Designing a minibinder for a Bacillaceae transposase

The target is a transposase from Bacillaceae, or possibly one domain of it: MSKLTELYKQAETLNDEIPGELAKKIRVYAEIMQVLGRYHAAAINDYGQAYSARKMAFAQAVIDTPGTGVVKEAQAEIACNPLRMKEAEAEADKERWRNAKESTAEIINALKKQLETLQMEYNNAGK

The starting minibinder: MNDIEKIAARLSELPPSEQADRLREAFRRLARFLSNPDNVFPGSEIIRLGDEFDDALIAAFIKE

Predicted structure:
């Protein structure tokens, strides 16, 4: 089980209406943000590697294919097409992790505001 | 040998010419950027370096 899956399960068990548990949930989401940041960085690297592979395959095909420029370019497009698919997939994964990171930041802000409200209510009730 | 090293070897074998010199330089710049693990993808710099490499490749092998 990945660390990210474990953290989401921990957050799921905590009650938003109990200030102590909500404070803990916020800390769990902060850990989720840190993990998402590492996943985003890894996805950026994977996209860079996919970009590099596509460029190198196109260039290799151009260099190695005999004939006219039209023939060279056609062969290069054939050679790099599956790599364009992998590159698009890697780009989508990079954007997915970026979006997850941004969404989690918004969730943390909302939970912090809820905690402030509950703490005020709790303090008033205890007086 | 990785793909970058294979391309570098092939480009080093090209006969001397202005197009070959430009292609090797464009490739060197792109390869340096791609080999640095600290560089962030994507960005305008990698797009520019990739486009310059493509243009030099076309000039050397596709257009005369």
């Amino acid at each position: 089980m990945s660390k990210l899956t474990e953290l989401y399960k921990q957050a799921e068990t905590l009650n938003d209406e109990i200030p102590g548990e909500l404070a803990k949930k916020i800390r769990v989401y902060a850990e989720i943000m840190q993990v998402l940041g590492r996943y985003h960085a890894a996805a950026i690297n994977d996209y860079g590697q996919a970009y590099s592979a596509r460029k190198m395959a196109f260039a290799q095909a151009v260099i190695d294919t005999p004939g006219t420029g039209v023939v060279k370019e056609a062969q290069a497009e054939i050679a790099c097409n599956p790599l364009r698919m992998k590159e698009a997939e890697a780009e989508a994964d990079k954007e997915r992790w970026r979006n997850a990171k941004e969404s989690t930041a918004e969730i943390i802000n909302a939970l912090k505001k809820q905690l402030e409200t509950l703490q005020m209510e709790y303090n008033n009730a205890g007086k | 040998m990785n793909d970058i090293e294979k391309i570098a070897a092939r480009l080093s074998e090209l006969p001397p010419s202005e197009q070959a010199d430009r292609l090797r330089e464009a490739f060197r710049r792109l390869a340096r950027f791609l080999s640095n693990p600290d560089n962030v993808f994507p960005g305008s710099e990698i797009i520019r370096l990739g486009d310059e490499f493509d243009d030099a490749l076309i000039a050397a092998f596709i257009k005369e």

Every structure and every effect on binding here is a computer prediction, and none has been measured.

Trial 1. Problem: What's the binding outcome of G to A at position 50 and F to H at position 53 of the binder? Solution: A large predicted reduction. In the parent (the best design so far), G50 grazes target Y51 and K55, and F53 rests on target A59. The variant cannot be placed reliably, so its contacts are unknown. A polar histidine may suit that greasy spot poorly, but neither replacement is tested alone. The parent stays.

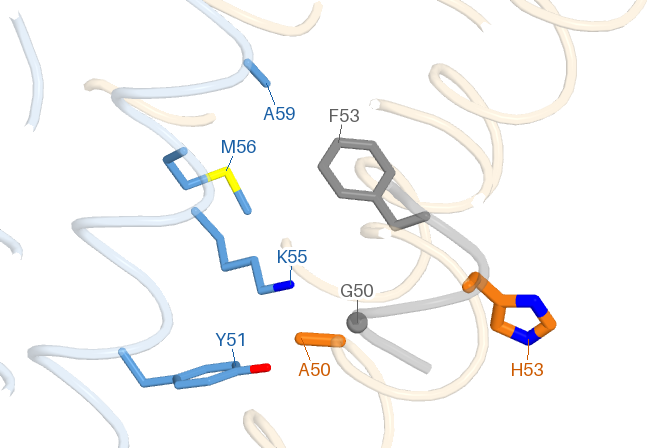
F to H at 53 and G to A at 50 near target Y51, K55, M56 and A59, with old side chains gray, new ones orange and target residues blue. These views use one predicted model apiece and draw its polar contacts as dashes; the discussion ignores those that don't recur across predictions.

Trial 2. Problem: Real talk, are N to S at position 39 and I to V at position 47 bad news for binding? Solution: No, good news: predicted binding rises. Binder position 39 is in a loop and 47 is in helix 3. Neither touches the target consistently before or after, so the contacts don't explain the gain. Both replacements carry forward.

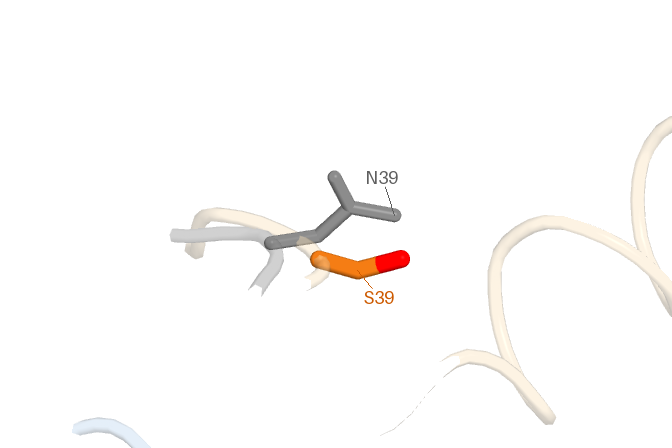
N to S at 39, with no target residue close enough to draw.

Trial 3. Problem: I only have budget for variants that improve binding. Do R to Q at position 10 and L to M at position 57 qualify? Solution: They don't; predicted binding is flat. In helix 1, R10 lies against target I63 and forms a salt bridge with D64, whereas glutamine hydrogen-bonds to target Q60 and D64. In helix 3, methionine keeps leucine's hold on target A59 and V62 but lets go of F58. These look like roughly even trades, and neither is kept.

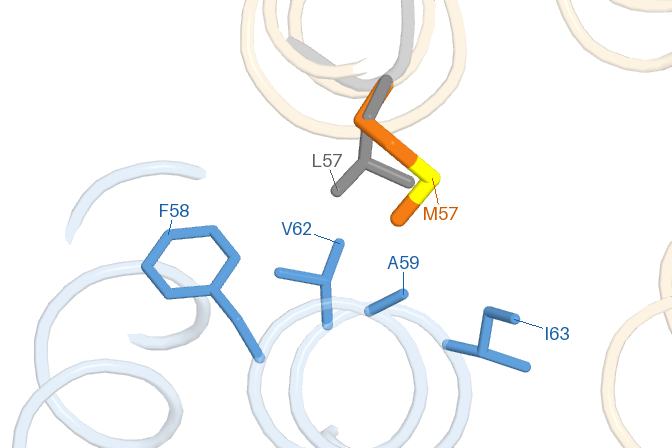
L to M at 57 beside target F58, A59, V62 and I63.

Trial 4. Problem: What happens to binding with I to T at position 4 and F to I at position 41? Solution: It is predicted to fall. Binder I4 leans on target M56, which the smaller, more polar threonine only brushes. The loop residue F41 covers target G48, while isoleucine makes no lasting contact. Lost hydrophobic contact is a plausible cause, though the share of each replacement is unclear. The parent stays.

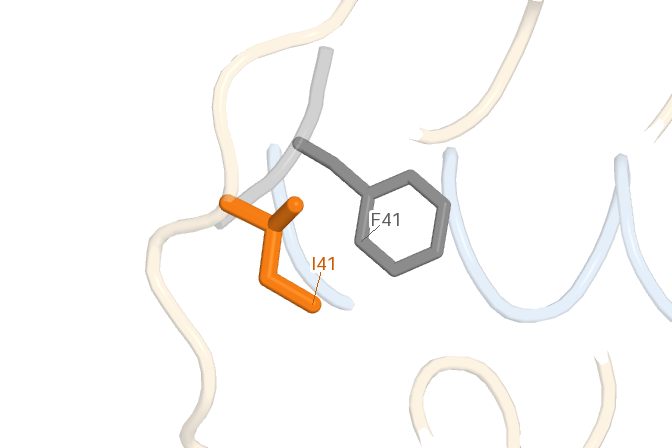
F to I at 41, with the old binder laid onto the new pose and no target residue near enough to draw.

Trial 5. Problem: Honestly, do F to R at position 27 and F to Y at position 41 spell trouble? Solution: Yes, modelled binding suffers. F27, in helix 2, sits against target M56, and arginine gives up that contact. Tyrosine at 41 loses target G48. Binder F53 now reaches M56 and binder I62 reaches target K72, evidently without making up the difference. A charged side chain probably suits the methionine less well than a greasy ring does. Neither replacement is kept.

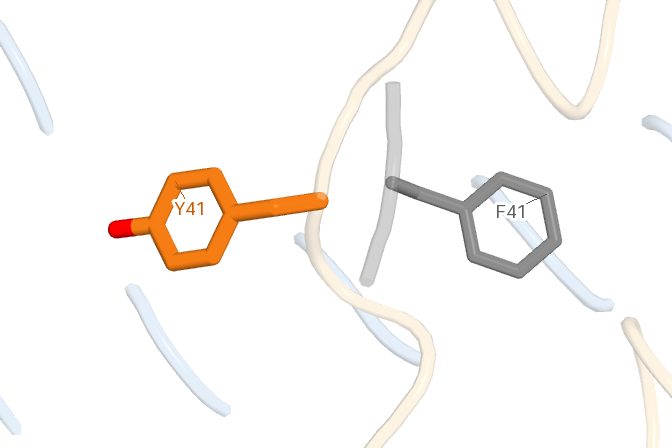
F to Y at 41, with the old binder overlaid on the new pose and no target residue within drawing range.

Trial 6. Problem: I can only pay for better binders. Do F to V at position 41 and F to Y at position 61 make the cut? Solution: They don't; computed binding is about level. Valine also loses target G48, which suggests that this contact is dispensable and points toward positions 4 and 27 in the previous two trials. In helix 3, Y61 keeps phenylalanine's contacts with target V62 and I63 but drops K72, which binder I62 picks up. The parent stays.

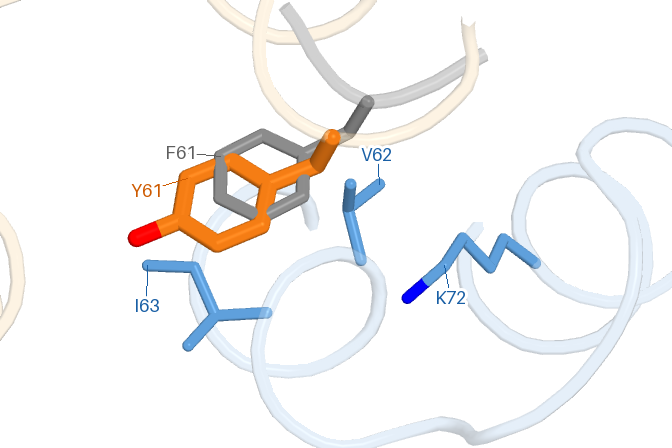
F to Y at 61 beside target V62, I63 and K72.

Trial 7. Problem: What's the binding outcome of Q to K at position 19 and G to A at position 50? Solution: A predicted improvement. Position 19, in helix 2, stays off the target. Where G50 only grazes the surface, alanine's methyl group nestles against target Y51 and S52. The binder also resettles: its L34 moves from target Y51 to M56, I46 meets G48 and V47 meets Y47, while helix 1 loses some contact with M56 and Q60. Alanine may help by filling a gap and steadying helix 3, though it is not isolated here. Its tolerance makes histidine at 53 the likelier culprit in trial 1. Both replacements carry forward.

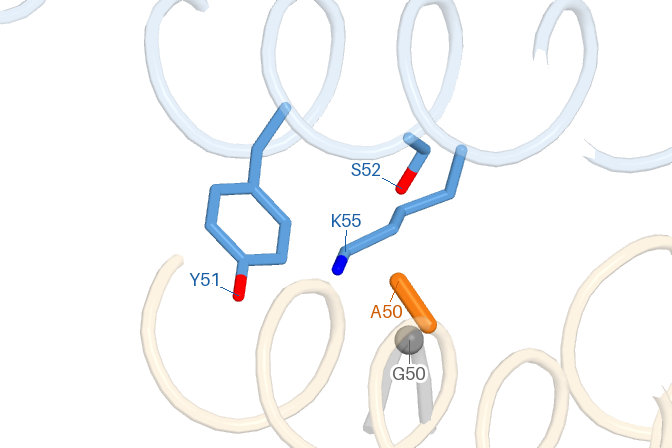
G to A at 50 near target Y51, S52 and K55, with the old binder laid onto the new pose.

Trial 8. Problem: Real talk, are S to N at position 44, A to R at position 50, D to L at position 51 and L to A at position 57 bad news? Solution: Yes, predicted binding suffers badly. In the parent's helix 3, S44 skims target I44, A50 fits against target Y51 and S52, D51 hydrogen-bonds to target Y51, and L57 sits among target F58, A59, V62 and I63. No dependable binding position emerges for the variant. Arginine could crowd a tight spot, leucine cannot make aspartate's hydrogen bond, and alanine could leave a hollow, but these effects can't be separated. The parent stays.

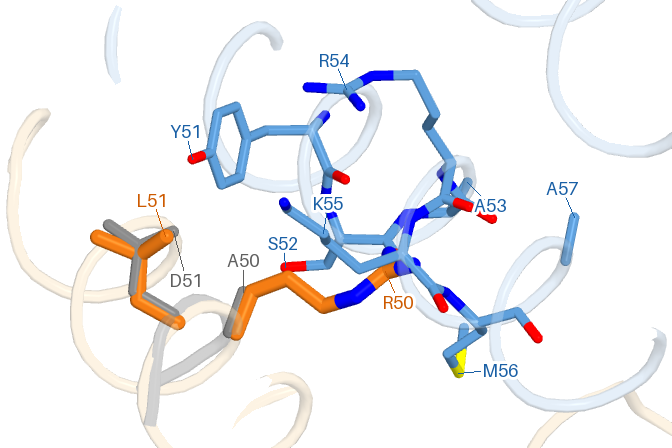
A to R at 50 and D to L at 51 near target Y51, S52, R54 and K55, with the variant laid onto the earlier design's pose.

Trial 9. Problem: My budget covers improvements only. Do L to F at position 30, V to I at position 47, I to R at position 58 and F to Y at position 61 qualify? Solution: They qualify; predicted binding goes up. L30, in helix 2, hardly reaches target S52, while the larger phenylalanine covers S52 and M56. I58 has no regular partner, but arginine lies along target F58 and forms salt bridges with E73 and E77. Position 47 keeps target Y47 and Y51, and position 61 keeps target V62, I63 and K72. Elsewhere, binder I7 and R10 add contacts with target I63, A50 trades target S52 for K55, and I4 leaves target M56. The new ring and charge pairing are the likeliest contributors, though neither is isolated. All four carry forward.

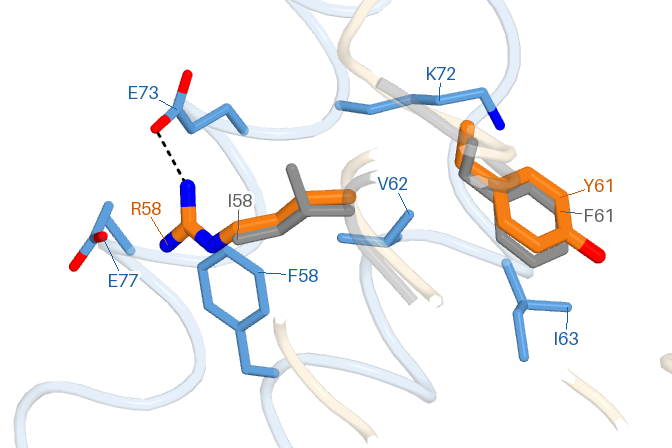
F to Y at 61 and I to R at 58 among target F58, V62, I63, K72, E73 and E77.

Trial 10. Problem: How does binding respond to L to H at position 57 and Y to V at position 61? Solution: With a steep predicted drop. Binder L57 and Y61 together cover the hydrophobic patch around target V62 and I63, and the variant has no trustworthy docked structure. Histidine brings polarity to that patch and valine has much less reach than tyrosine, so either could be responsible. The parent stays.

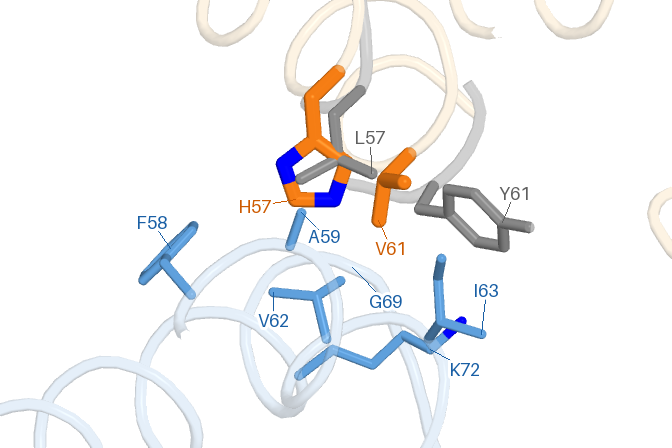
L to H at 57 and Y to V at 61 near target F58, A59, V62, I63 and K72.

Trial 11. Problem: Frankly, do D to E at position 3 and G to T at position 43 hurt? Solution: No, the prediction is neutral. Either acid at position 3 only skims target M56 and Q60. In the loop, threonine turns glycine's faint touch on target I44 into real packing, but binder I46 loses target G48, perhaps cancelling any benefit. Neither is kept.

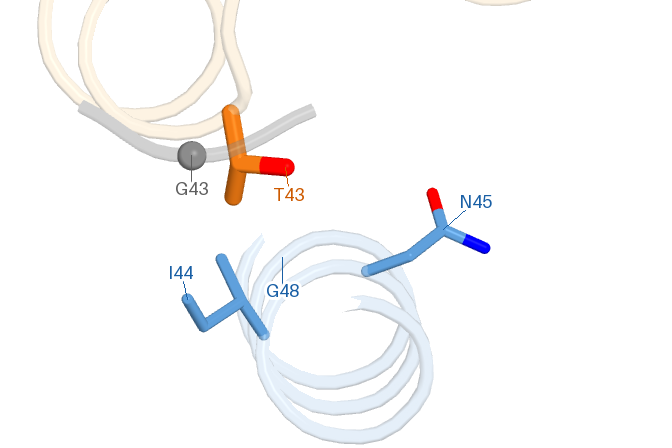
G to T at 43 near target I44, N45 and G48.

Trial 12. Problem: I can only fund gains. Do G to T at position 43 and I to Q at position 46 earn a place? Solution: They don't; expected binding is flat. T43 again meets target I44. Glutamine keeps isoleucine's contact with target G48 and adds hydrogen bonds to that residue's backbone and to S52. Such bonds may merely replace ones made with water. The parent stays.

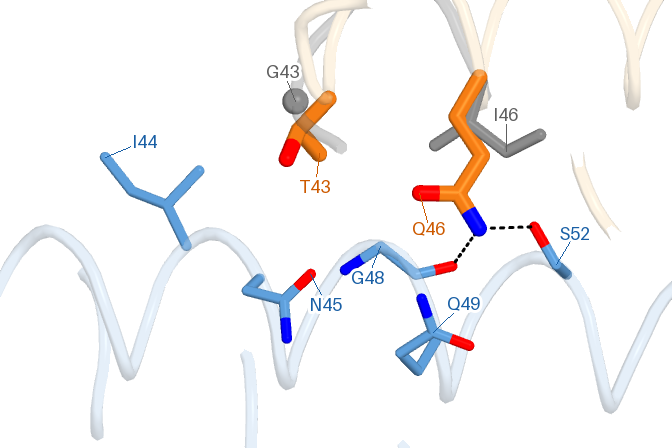
I to Q at 46 and G to T at 43 near target I44, G48, Q49 and S52.

Trial 13. Problem: What's the binding outcome of K to P at position 6, A to G at position 50, D to R at position 51 and F to Y at position 53? Solution: A predicted reduction. Glycine gives up alanine's snug fit against target Y51 and K55. Arginine loses aspartate's hydrogen bond to target Y51 and its salt bridge with K55. Tyrosine still rests on target A59. Proline, like lysine, merely grazes target Q60, but could disturb helix 1. The losses at 50 and 51 offer the most direct explanation, without proving it. None is kept.

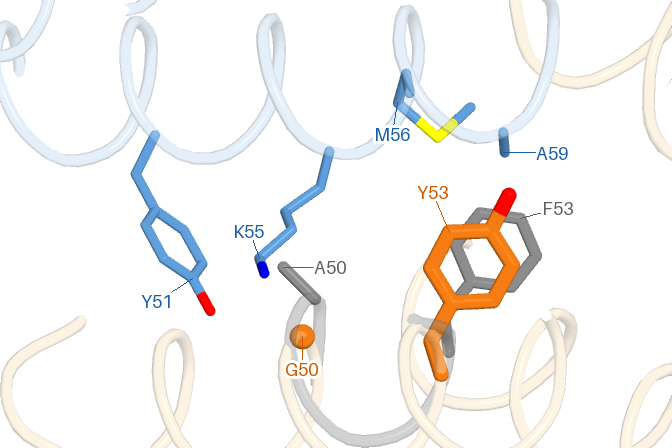
F to Y at 53 and A to G at 50 near target Y51, K55, M56 and A59.

Trial 14. Problem: Real talk, are L to A at position 34, D to N at position 51, R to E at position 58 and Y to F at position 61 bad news? Solution: Yes, computed binding suffers. Alanine in helix 2 loses leucine's contact with target M56, and binder F27 slips off it too. Asparagine keeps the hydrogen bond to target Y51 but not the salt bridge with K55. Glutamate forfeits arginine's salt bridges and puts a negative charge beside target E73. Phenylalanine keeps tyrosine's partners, so the other three replacements are the likelier causes. The parent stays.

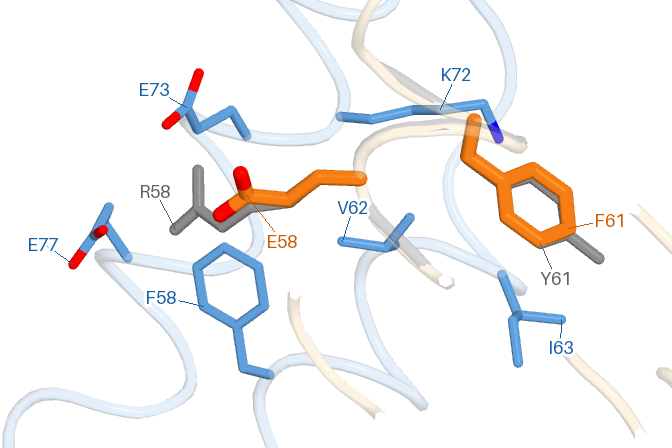
Y to F at 61 and R to E at 58 near target F58, V62, I63, K72, E73 and E77.

Trial 15. Problem: I only have budget for better binding. Do D to E at position 3 and I to V at position 7 qualify? Solution: They don't; predicted binding holds steady. Glutamate goes from aspartate's glancing contact to resting on target Q60. The shorter valine trades isoleucine's partners, target M56 and I63, for Q60 as well. This part of helix 1 seems forgiving of conservative changes. Neither is kept.

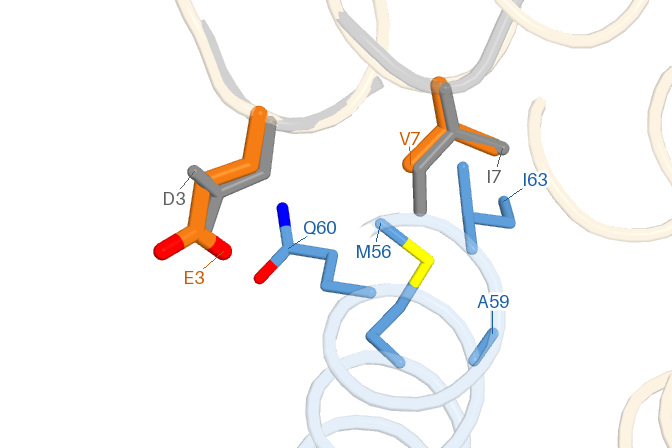
I to V at 7 and D to E at 3 near target M56, A59, Q60 and I63.

Trial 16. Problem: What do D to E at position 3 and K to N at position 63 do to binding? Solution: No meaningful shift is predicted. E3, like D3, just brushes target M56 and Q60. Binder position 63, in the tail, has no consistent partner as lysine or asparagine, which fits the lack of change. The parent stays.

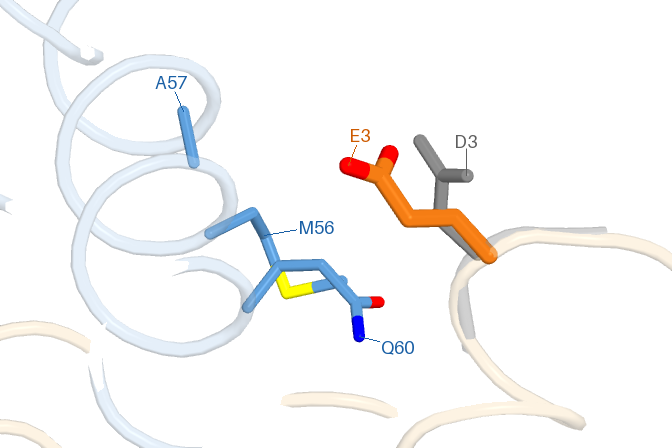
D to E at 3 near target M56, A57 and Q60.

The best design comes from trial 9: MNDIEKIAARLSELPPSEKADRLREAFRRFARFLSNPDSVFPGSEIIRLADEFDDALRAAYIKE

It is predicted to bind far better than the start, with a confidently modelled interface. It carries K19, F30, S39, A50, R58 and Y61, while position 47 is back to isoleucine.

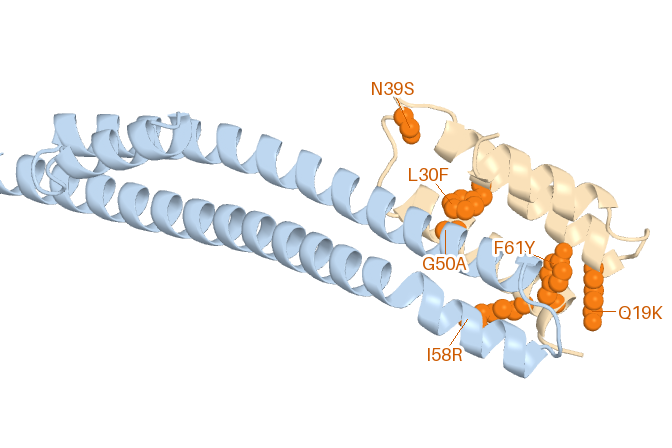
The whole final complex, with the target pale blue, the binder pale orange and side chains that differ from the start as orange spheres.

So what does this target want? The predictions favor a binder that lays helix 3 along the target's helical face, with hydrophobic side chains at the core: I47 on target Y47 and Y51, F53 on target A59, and leucine or methionine at 57, an aromatic at 61 and I62 around target V62. Position 50 does best with a small alanine against target Y51 and K55. Helix 2 covers target M56 with greasy F27, F30 and L34. Charges complement the target, with binder D51 and D54 facing K55, binder R58 facing E73 and E77, and binder R10 facing D64, although glutamine appears tolerable at 10.

The predictions disfavor variants with histidine at 53 or 57, much smaller residues at 34, 57 or 61, arginine at 27 or 50, or the charge removed at 51 or reversed at 58. Each of these appears only alongside other replacements, so the individual warnings are inferences. Extra contacts from binder positions 3, 43 and 46 bring no predicted gain.